Side-chain swaps in a helical minibinder against a carboxymuconolactone decarboxylase family protein

The target was a carboxymuconolactone decarboxylase family protein from Acetobacteraceae, and the sequence used may be only one domain of it. The binder was a minibinder of 87 residues. Residues are numbered sequentially along each chain.

Target sequence: MWTREGLDQPRRSLITMTIMVALRQPHEFGLHMNFALDHGMPLREIEEALIQMLPYVGFPAISSVMPVATKIVAERGLDKKTDYAGHRGLL

Starting binder sequence: SERVEELKKIIERKLREFKRELDKVLEAAGGNEEMKSQVRSLRQMANDFAKNLAELVEEDDNVDEDVIDLFFDFLRRLLRAVIERFQ

In silico complex, binder last:
């Protein structure tokens, strides 16, 4: 499945994470967030995907995955200053 | 512990600051009930998030001020996205 031609792994990961948010599956979201990060997806892209899906899935769905997302960020040491260069402390 | 209490104070301060931003957006929204509904939903999300974050600070030494800042920065980006949809 993940190696089929026609769609690359990062795009497959974004689809999968979006579905897990919509289905309120925070454990599965966390597995696929870790998979995406392991394969080089920047945290900023995951955040932008959450923002993008908001008008469709609603705030409760986003809120349901925030604890697991926070824990992953903390455990990996994804500081917004050093490993998140695109943010440079601006917002 | 001293670390946990300090981080909880930071969470409370950042939540209060974010809520002041939400109040300004609610006032500016006027009669736009859909926009106001979205801002109220974001307020509830911010409350729930701050509570969960305070619990995580007690459970996980890796949750520090930088992690707290990151997620309040994310909340501000959500607010900006809400505002932009109604402009």
């Amino acid at each position: 499945m993940w190696t089929r031609e026609g769609l690359d792994q990062p795009r497959r990961s974004l689809i999968t994470m979006t579905i897990m948010v919509a289905l309120r599956q925070p454990h599965e979201f966390g597995l696929h967030m870790n998979f995406a990060l392991d394969h080089g997806m920047p945290l900023r892209e995951i955040e932008e995907a959450l923002i993008q899906m908001l008008p469709y899935v609603g705030f409760p769905a986003i809120s349901s995955v925030m604890p697991v997302a926070t824990k992953i960020v903390a455990e990996r040491g994804l500081d917004k200053k050093t490993d998140y260069a695109g943010h440079r402390g601006l917002l | 512990s001293e670390r946990v209490e300090e981080l909880k104070k930071i969470i409370e301060r950042k939540l209060r600051e974010f809520k002041r931003e939400l109040d300004k957006v609610l006032e500016a929204a006027g009669g736009n009930e859909e926009m106001k509904s979205q801002v109220r939903s974001l307020r509830q999300m911010a409350n729930d998030f701050a509570k969960n974050l305070a619990e995580l600070v007690e459970e996980d030494d890796n949750v520090d001020e930088d992690v707290i800042d990151l997620f309040f920065d994310f909340l501000r980006r959500l607010l900006r996205a809400v505002i932009e949809r109604f402009q």

Every structure and every outcome described here was computed, not measured: binding was judged from modelled complexes, and whether any of these designs binds in reality is unknown.

The site on the target was built mostly from helices. Its centre was greasy, with L50, I51, F59, I62, M66, V73 and A74 exposed to the binder, alongside the smaller S63, P67 and T70. Charged residues surrounded this strip: R44, E47 and E48 towards one end, and K71, E75, D79 and K80 towards the other. The binder met it with its second and third helices and the loop between them. In helix 2, S41, L42 and M45 lay against the target's F59, and F49, N52 and L56 continued along M66, P67 and T70. In helix 3, F71 and F74 covered the hydrophobic centre, while R77 formed a salt bridge with E47. The loop and the start of helix 3 placed the acidic D60, D64 and D66 near the target's own acids E75 and D79. This was the first working design.

The first candidate carried the swap S41P in helix 2. It came out behind the working design in the prediction, so the working design stayed as it was. The binder's S41 had rested against the target's F59, and P41 still did, so the contact itself does not account for the result. A likely reason is that proline fits poorly within a helix, which could have disturbed the segment carrying the neighbouring contacts.

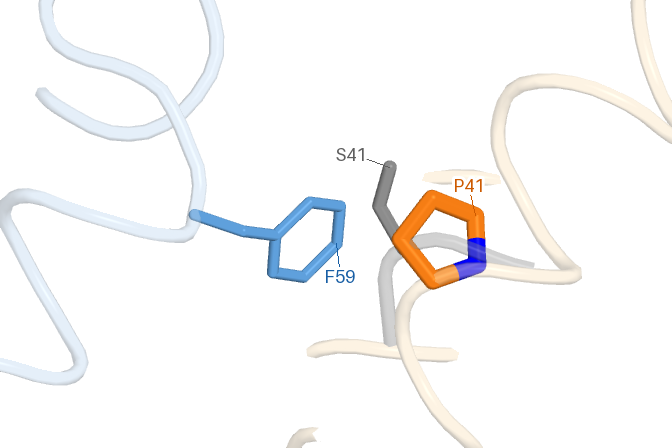
Close-up of S41P beside the target's F59, with the old side chain in gray, the new one in orange and the target in blue. In every panel, a dashed line is a polar contact in that particular model; a bond that most other predictions lack is treated as absent in the text.

The next candidate combined D73N + F74Y, neighbours in helix 3. Its predicted binding was far weaker than that of the working design, and neither swap was kept. D73 had touched the target's L91, while F74 had lain among E47, L50, I51 and M66. With both swaps present, the model no longer placed the binder on the target with any confidence, so no new contacts could be read. Tyrosine's added hydroxyl may have suited that greasy surroundings badly, but the pair was tested together and the blame cannot be divided.

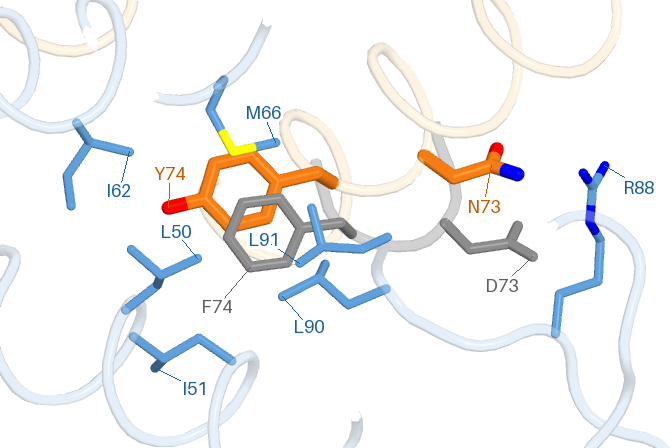
Close-up of D73N + F74Y, with target residues including L50, I51, M66 and L91.

M45I, in the middle of helix 2, was tried next. The candidate scored below the working design and was set aside. M45 had reached four target residues, F59, I62, S63 and M66; I45 kept only F59 and S63. Isoleucine is hydrophobic too, but shorter, and it probably filled less of the space between the target's side chains. The like-charge approach of D64 to D79 also disappeared, a change that would not be expected to do harm.

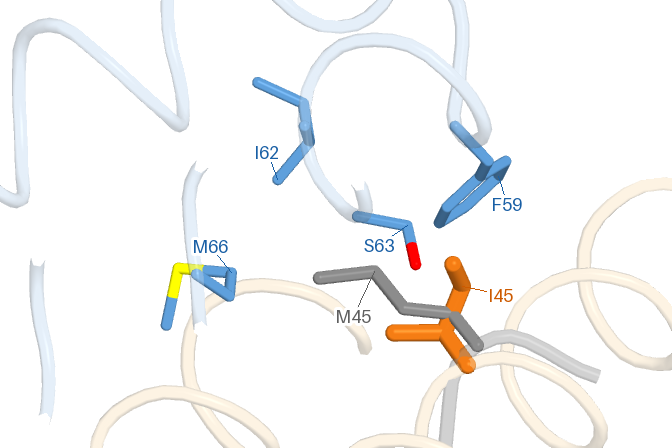
Close-up of M45I with the target's F59, I62, S63 and M66.

L56H followed, near the end of helix 2. Predicted binding was about the same, and the working design was retained. L56 had lain against the target's T70; H56 did so too and also touched K71. Elsewhere, V67 reached V73, R77 gained a hydrogen bond to Y84, and two like-charge approaches by D60 and D64 were gone. These changes look favourable on paper, and the contacts do not explain why they brought no gain.

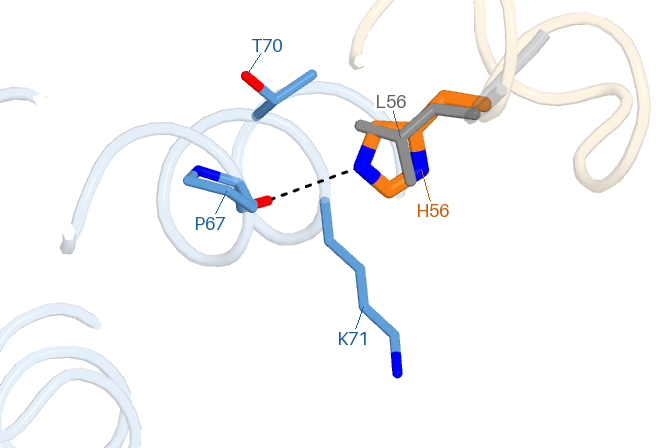
Close-up of L56H with the target's P67, T70 and K71.

The following candidate returned to position 45 with the swap M45F. It came out ahead in the prediction and became the working design. F45 touched the same four target residues as M45 had: F59, I62, S63 and M66. The list of partners therefore did not change, but a large aromatic side chain plausibly filled this mostly hydrophobic pocket better, in keeping with the weaker showing of the smaller isoleucine.

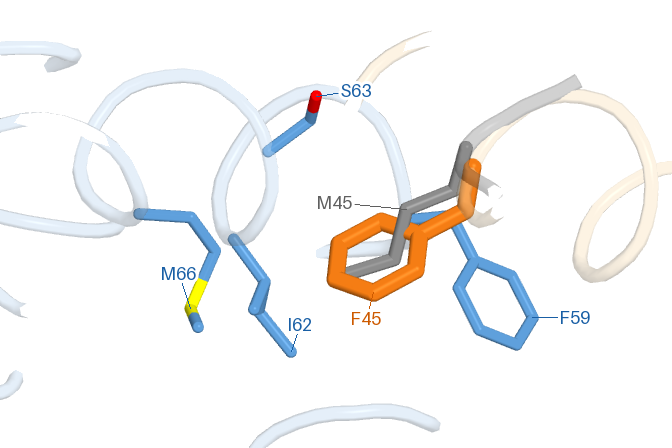
Close-up of M45F with the target's F59, I62, S63 and M66.

Two swaps then came together, N62S in the loop and D66G at the start of helix 3. This candidate was expected to be a stronger binder than the working design, and both swaps were carried forward. N62 had lain against the target's A74, and S62 kept that contact. D66 had sat close to D79, negative beside negative, whereas G66 came only marginally near it. Relief of that repulsion is a reasonable explanation, though the two swaps were never separated.

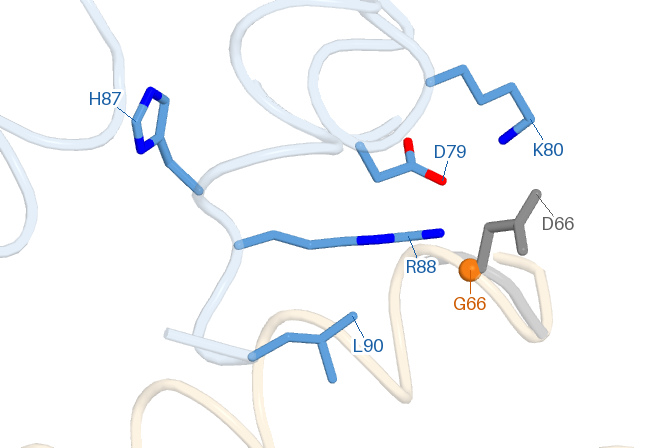
Close-up of D66G with target residues including D79, K80 and H87.

F49L, in helix 2, was the next swap. The candidate scored above its predecessor and was adopted. F49 had rested on the target's M66; L49 made only light contact with M66 and T70. Nearby, L53 now met T70, and the side chain of S62 formed a hydrogen bond to the backbone of A74. Against this, salt bridges from D60 to K71 and from D64 to K80 were lost. The contacts give no clear reason, but the smaller leucine may have let helix 2 settle more comfortably.

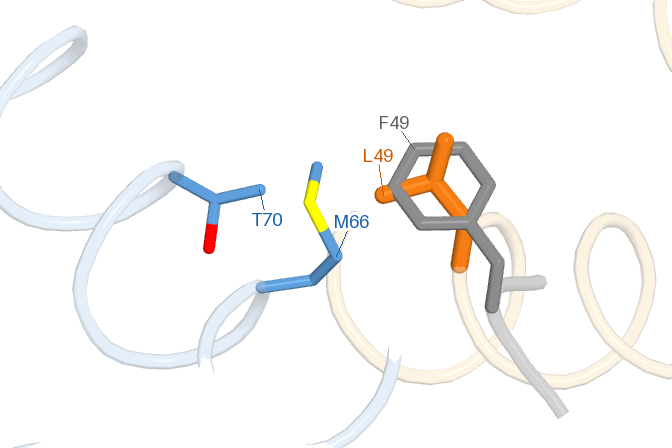
Close-up of F49L with the target's M66 and T70.

Another double candidate joined D48T in helix 2 to L70F in helix 3. It was level with the working design in the prediction, which therefore stood. T48 grazed the target's S63 just as D48 had. F70 held on to L43 and D79 and added E47, V73 and Y84, while D60 formed a salt bridge with K71. However, V82 lost its contact with F59, and S62 its hydrogen bond to A74. Gains and losses may have cancelled, with neither swap's share known.

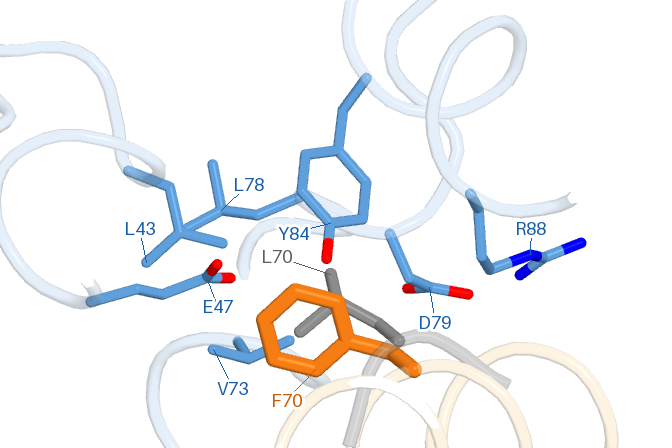
Close-up of L70F with target residues including L43, E47, V73, D79 and Y84.

E6A lay in helix 1. Predicted binding was again about the same, and the swap was not carried forward. Neither E6 nor A6 had any lasting contact with the target, since this helix faced away from the site. Losing a negative charge there would be expected to matter little to the interface.

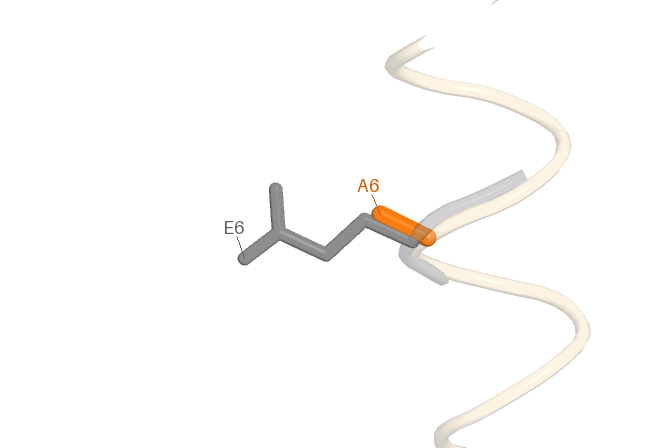
Close-up of E6A, where no target residue is near enough to be drawn.

V82F was tried towards the end of helix 3. The candidate was expected to be a weaker binder, and the working design was kept. V82 had lain against the target's F59, but F82 held no steady contact at all. L53 also lost T70, although D64 formed a salt bridge with K80. The larger ring was probably too bulky for the space beside F59.

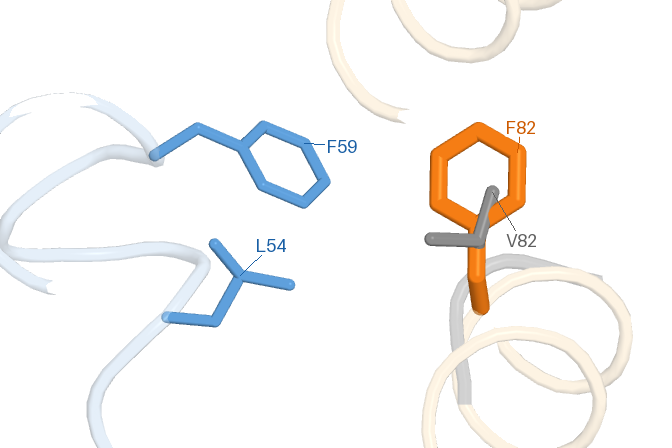
Close-up of V82F with the target's L54 and F59.

D69E, also in helix 3, came next. It scored level with the working design and was not adopted. D69 had only brushed the target's K80, whereas E69 lay against it and formed a salt bridge. Glutamate's extra length allows that reach, yet the new pairing brought no predicted benefit, perhaps because a salt bridge at an exposed edge adds little.

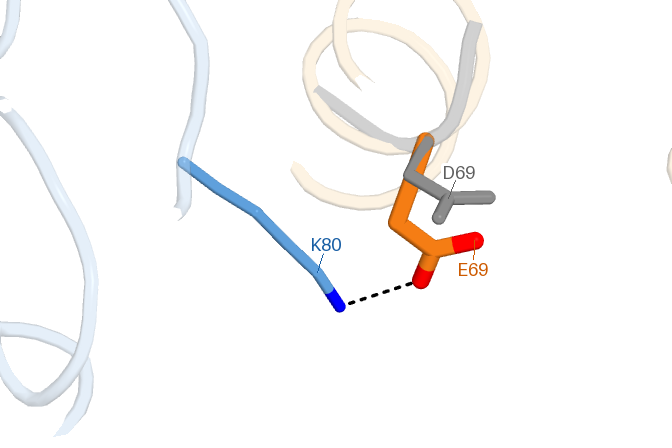
Close-up of D69E with the target's K80.

Position 74 was then examined alone, with F74K. Predicted binding was far weaker, and the working design remained. F74 had been surrounded by the target's E47, L50, I51 and M66; with K74 the binder could no longer be placed confidently. Although E47 could in principle attract a lysine, the other three neighbours are hydrophobic, and a positive charge among them was probably costly.

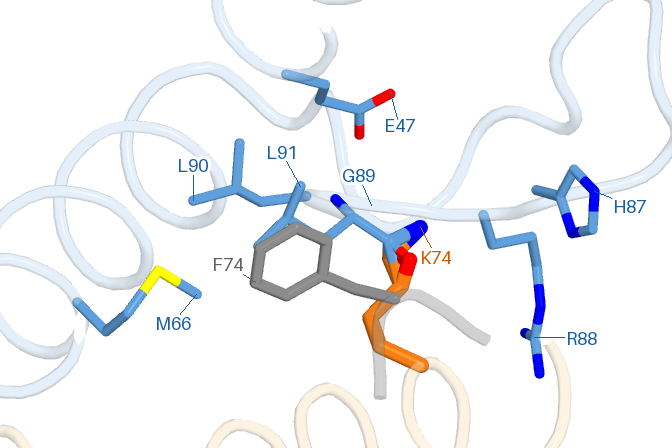
Close-up of F74K with target residues including E47, M66 and L90.

D48W put a large aromatic residue in helix 2. The candidate fell far behind the working design in the prediction and was dropped. D48 had barely met the target's S63, while W48 lay against S63, M66 and P67. That local gain came with losses elsewhere: L53 left T70, V82 left F59, and S62 lost its hydrogen bond to A74. The bulk of tryptophan may have pushed neighbouring parts of the binder out of place.

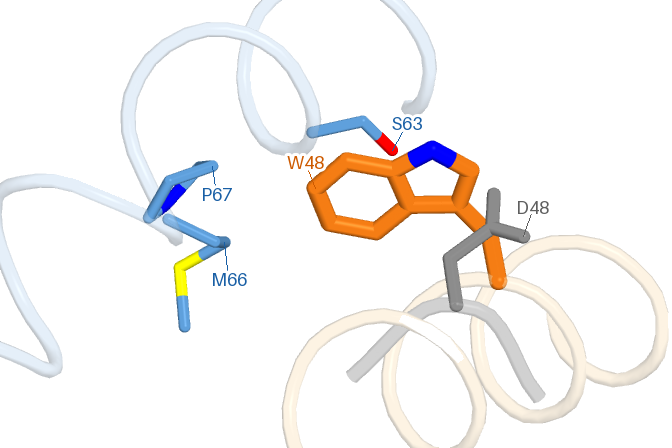
Close-up of D48W with the target's S63, M66 and P67.

F71A removed an aromatic ring from helix 3. The prediction put it about level with the working design, which was left unchanged. F71 had touched the target's M66, T70 and V73, and A71 touched nothing steadily. L53 and V82 also lost their contacts, while V67 met A74 and D64 formed a salt bridge with K80. Those gains may have compensated, but the contacts alone do not settle why so large a loss went unpunished.

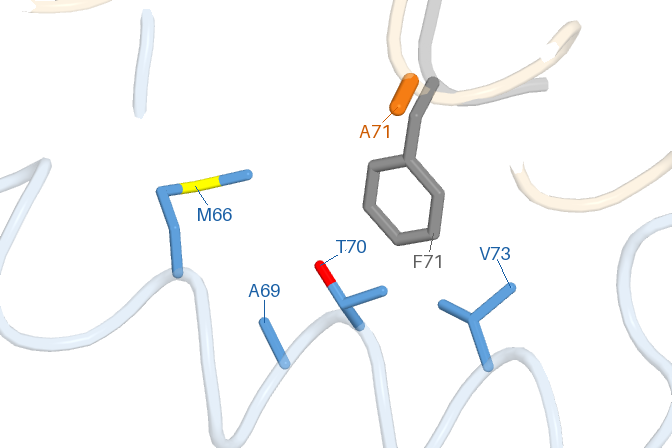
Close-up of F71A with the target's M66, A69, T70 and V73.

N52R, in helix 2, was the next candidate. It came out behind the working design, which was kept. N52 had both rested on the target's P67 and formed a hydrogen bond to T70. R52 kept P67 but lost the hydrogen bond. The missing polar contact is the likeliest reason, and the longer, charged arginine found no acidic partner in exchange.

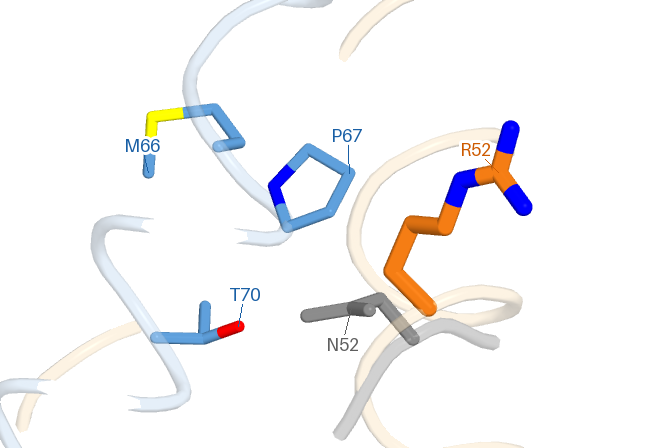
Close-up of N52R with the target's M66, P67 and T70.

The last candidate carried D64T in the loop. Predicted binding was stronger, and the swap was accepted. D64 had faced the target's D79, acid against acid; T64 instead formed a hydrogen bond to D79. D60 also gained a salt bridge with K71, and V67 met A74, though S62 gave up its hydrogen bond. Exchanging a repulsive charge for a neutral, polar side chain plausibly accounts for the improvement.

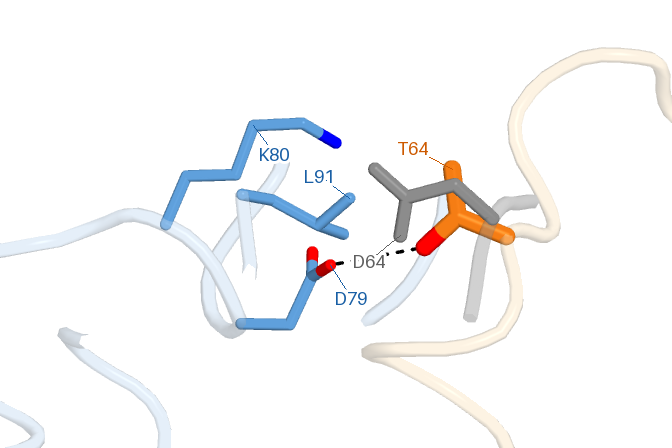
Close-up of D64T with the target's D79, K80 and L91.

This last candidate was the best design overall, with a predicted binding far stronger than that of the starting binder. It differed from the start by M45F, F49L, N62S, D64T and D66G.

Final binder sequence: SERVEELKKIIERKLREFKRELDKVLEAAGGNEEMKSQVRSLRQFANDLAKNLAELVEEDDSVTEGVIDLFFDFLRRLLRAVIERFQ

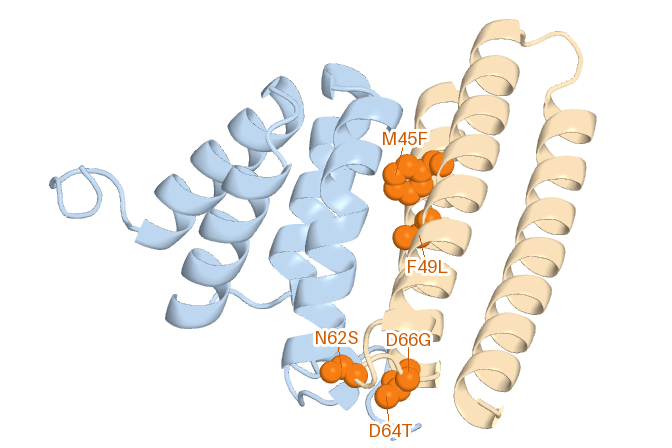
The whole final complex, target in pale blue and binder in pale orange, with the side chains that differ from the start as orange spheres.

Taken together, the predictions favor a binder that covers the target's hydrophobic strip with well-sized, greasy side chains and keeps negative charge away from D79. Position 45 faces F59, I62, S63 and M66 and favors a large side chain, with phenylalanine ahead of methionine and isoleucine behind both. Position 74, against L50, I51 and M66, calls for phenylalanine: lysine was strongly disfavored, and tyrosine fared as badly, though only alongside D73N. Bulk is not welcome everywhere. Leucine was favored over phenylalanine at 49, valine over phenylalanine at 82, and tryptophan at 48 was strongly disfavored despite its added contacts.

Polar positions need matching partners. Asparagine at 52, with its hydrogen bond to T70, was favored over arginine, and threonine at 64 over aspartate beside D79. Serine at 62 and glycine at 66 were favored as a pair, so their separate worth is open. Proline is best avoided at 41. Positions 6, 56, 69 and 71 tolerated the single swaps tried, which shows that neither a new salt bridge nor a lost contact reliably shifts the prediction.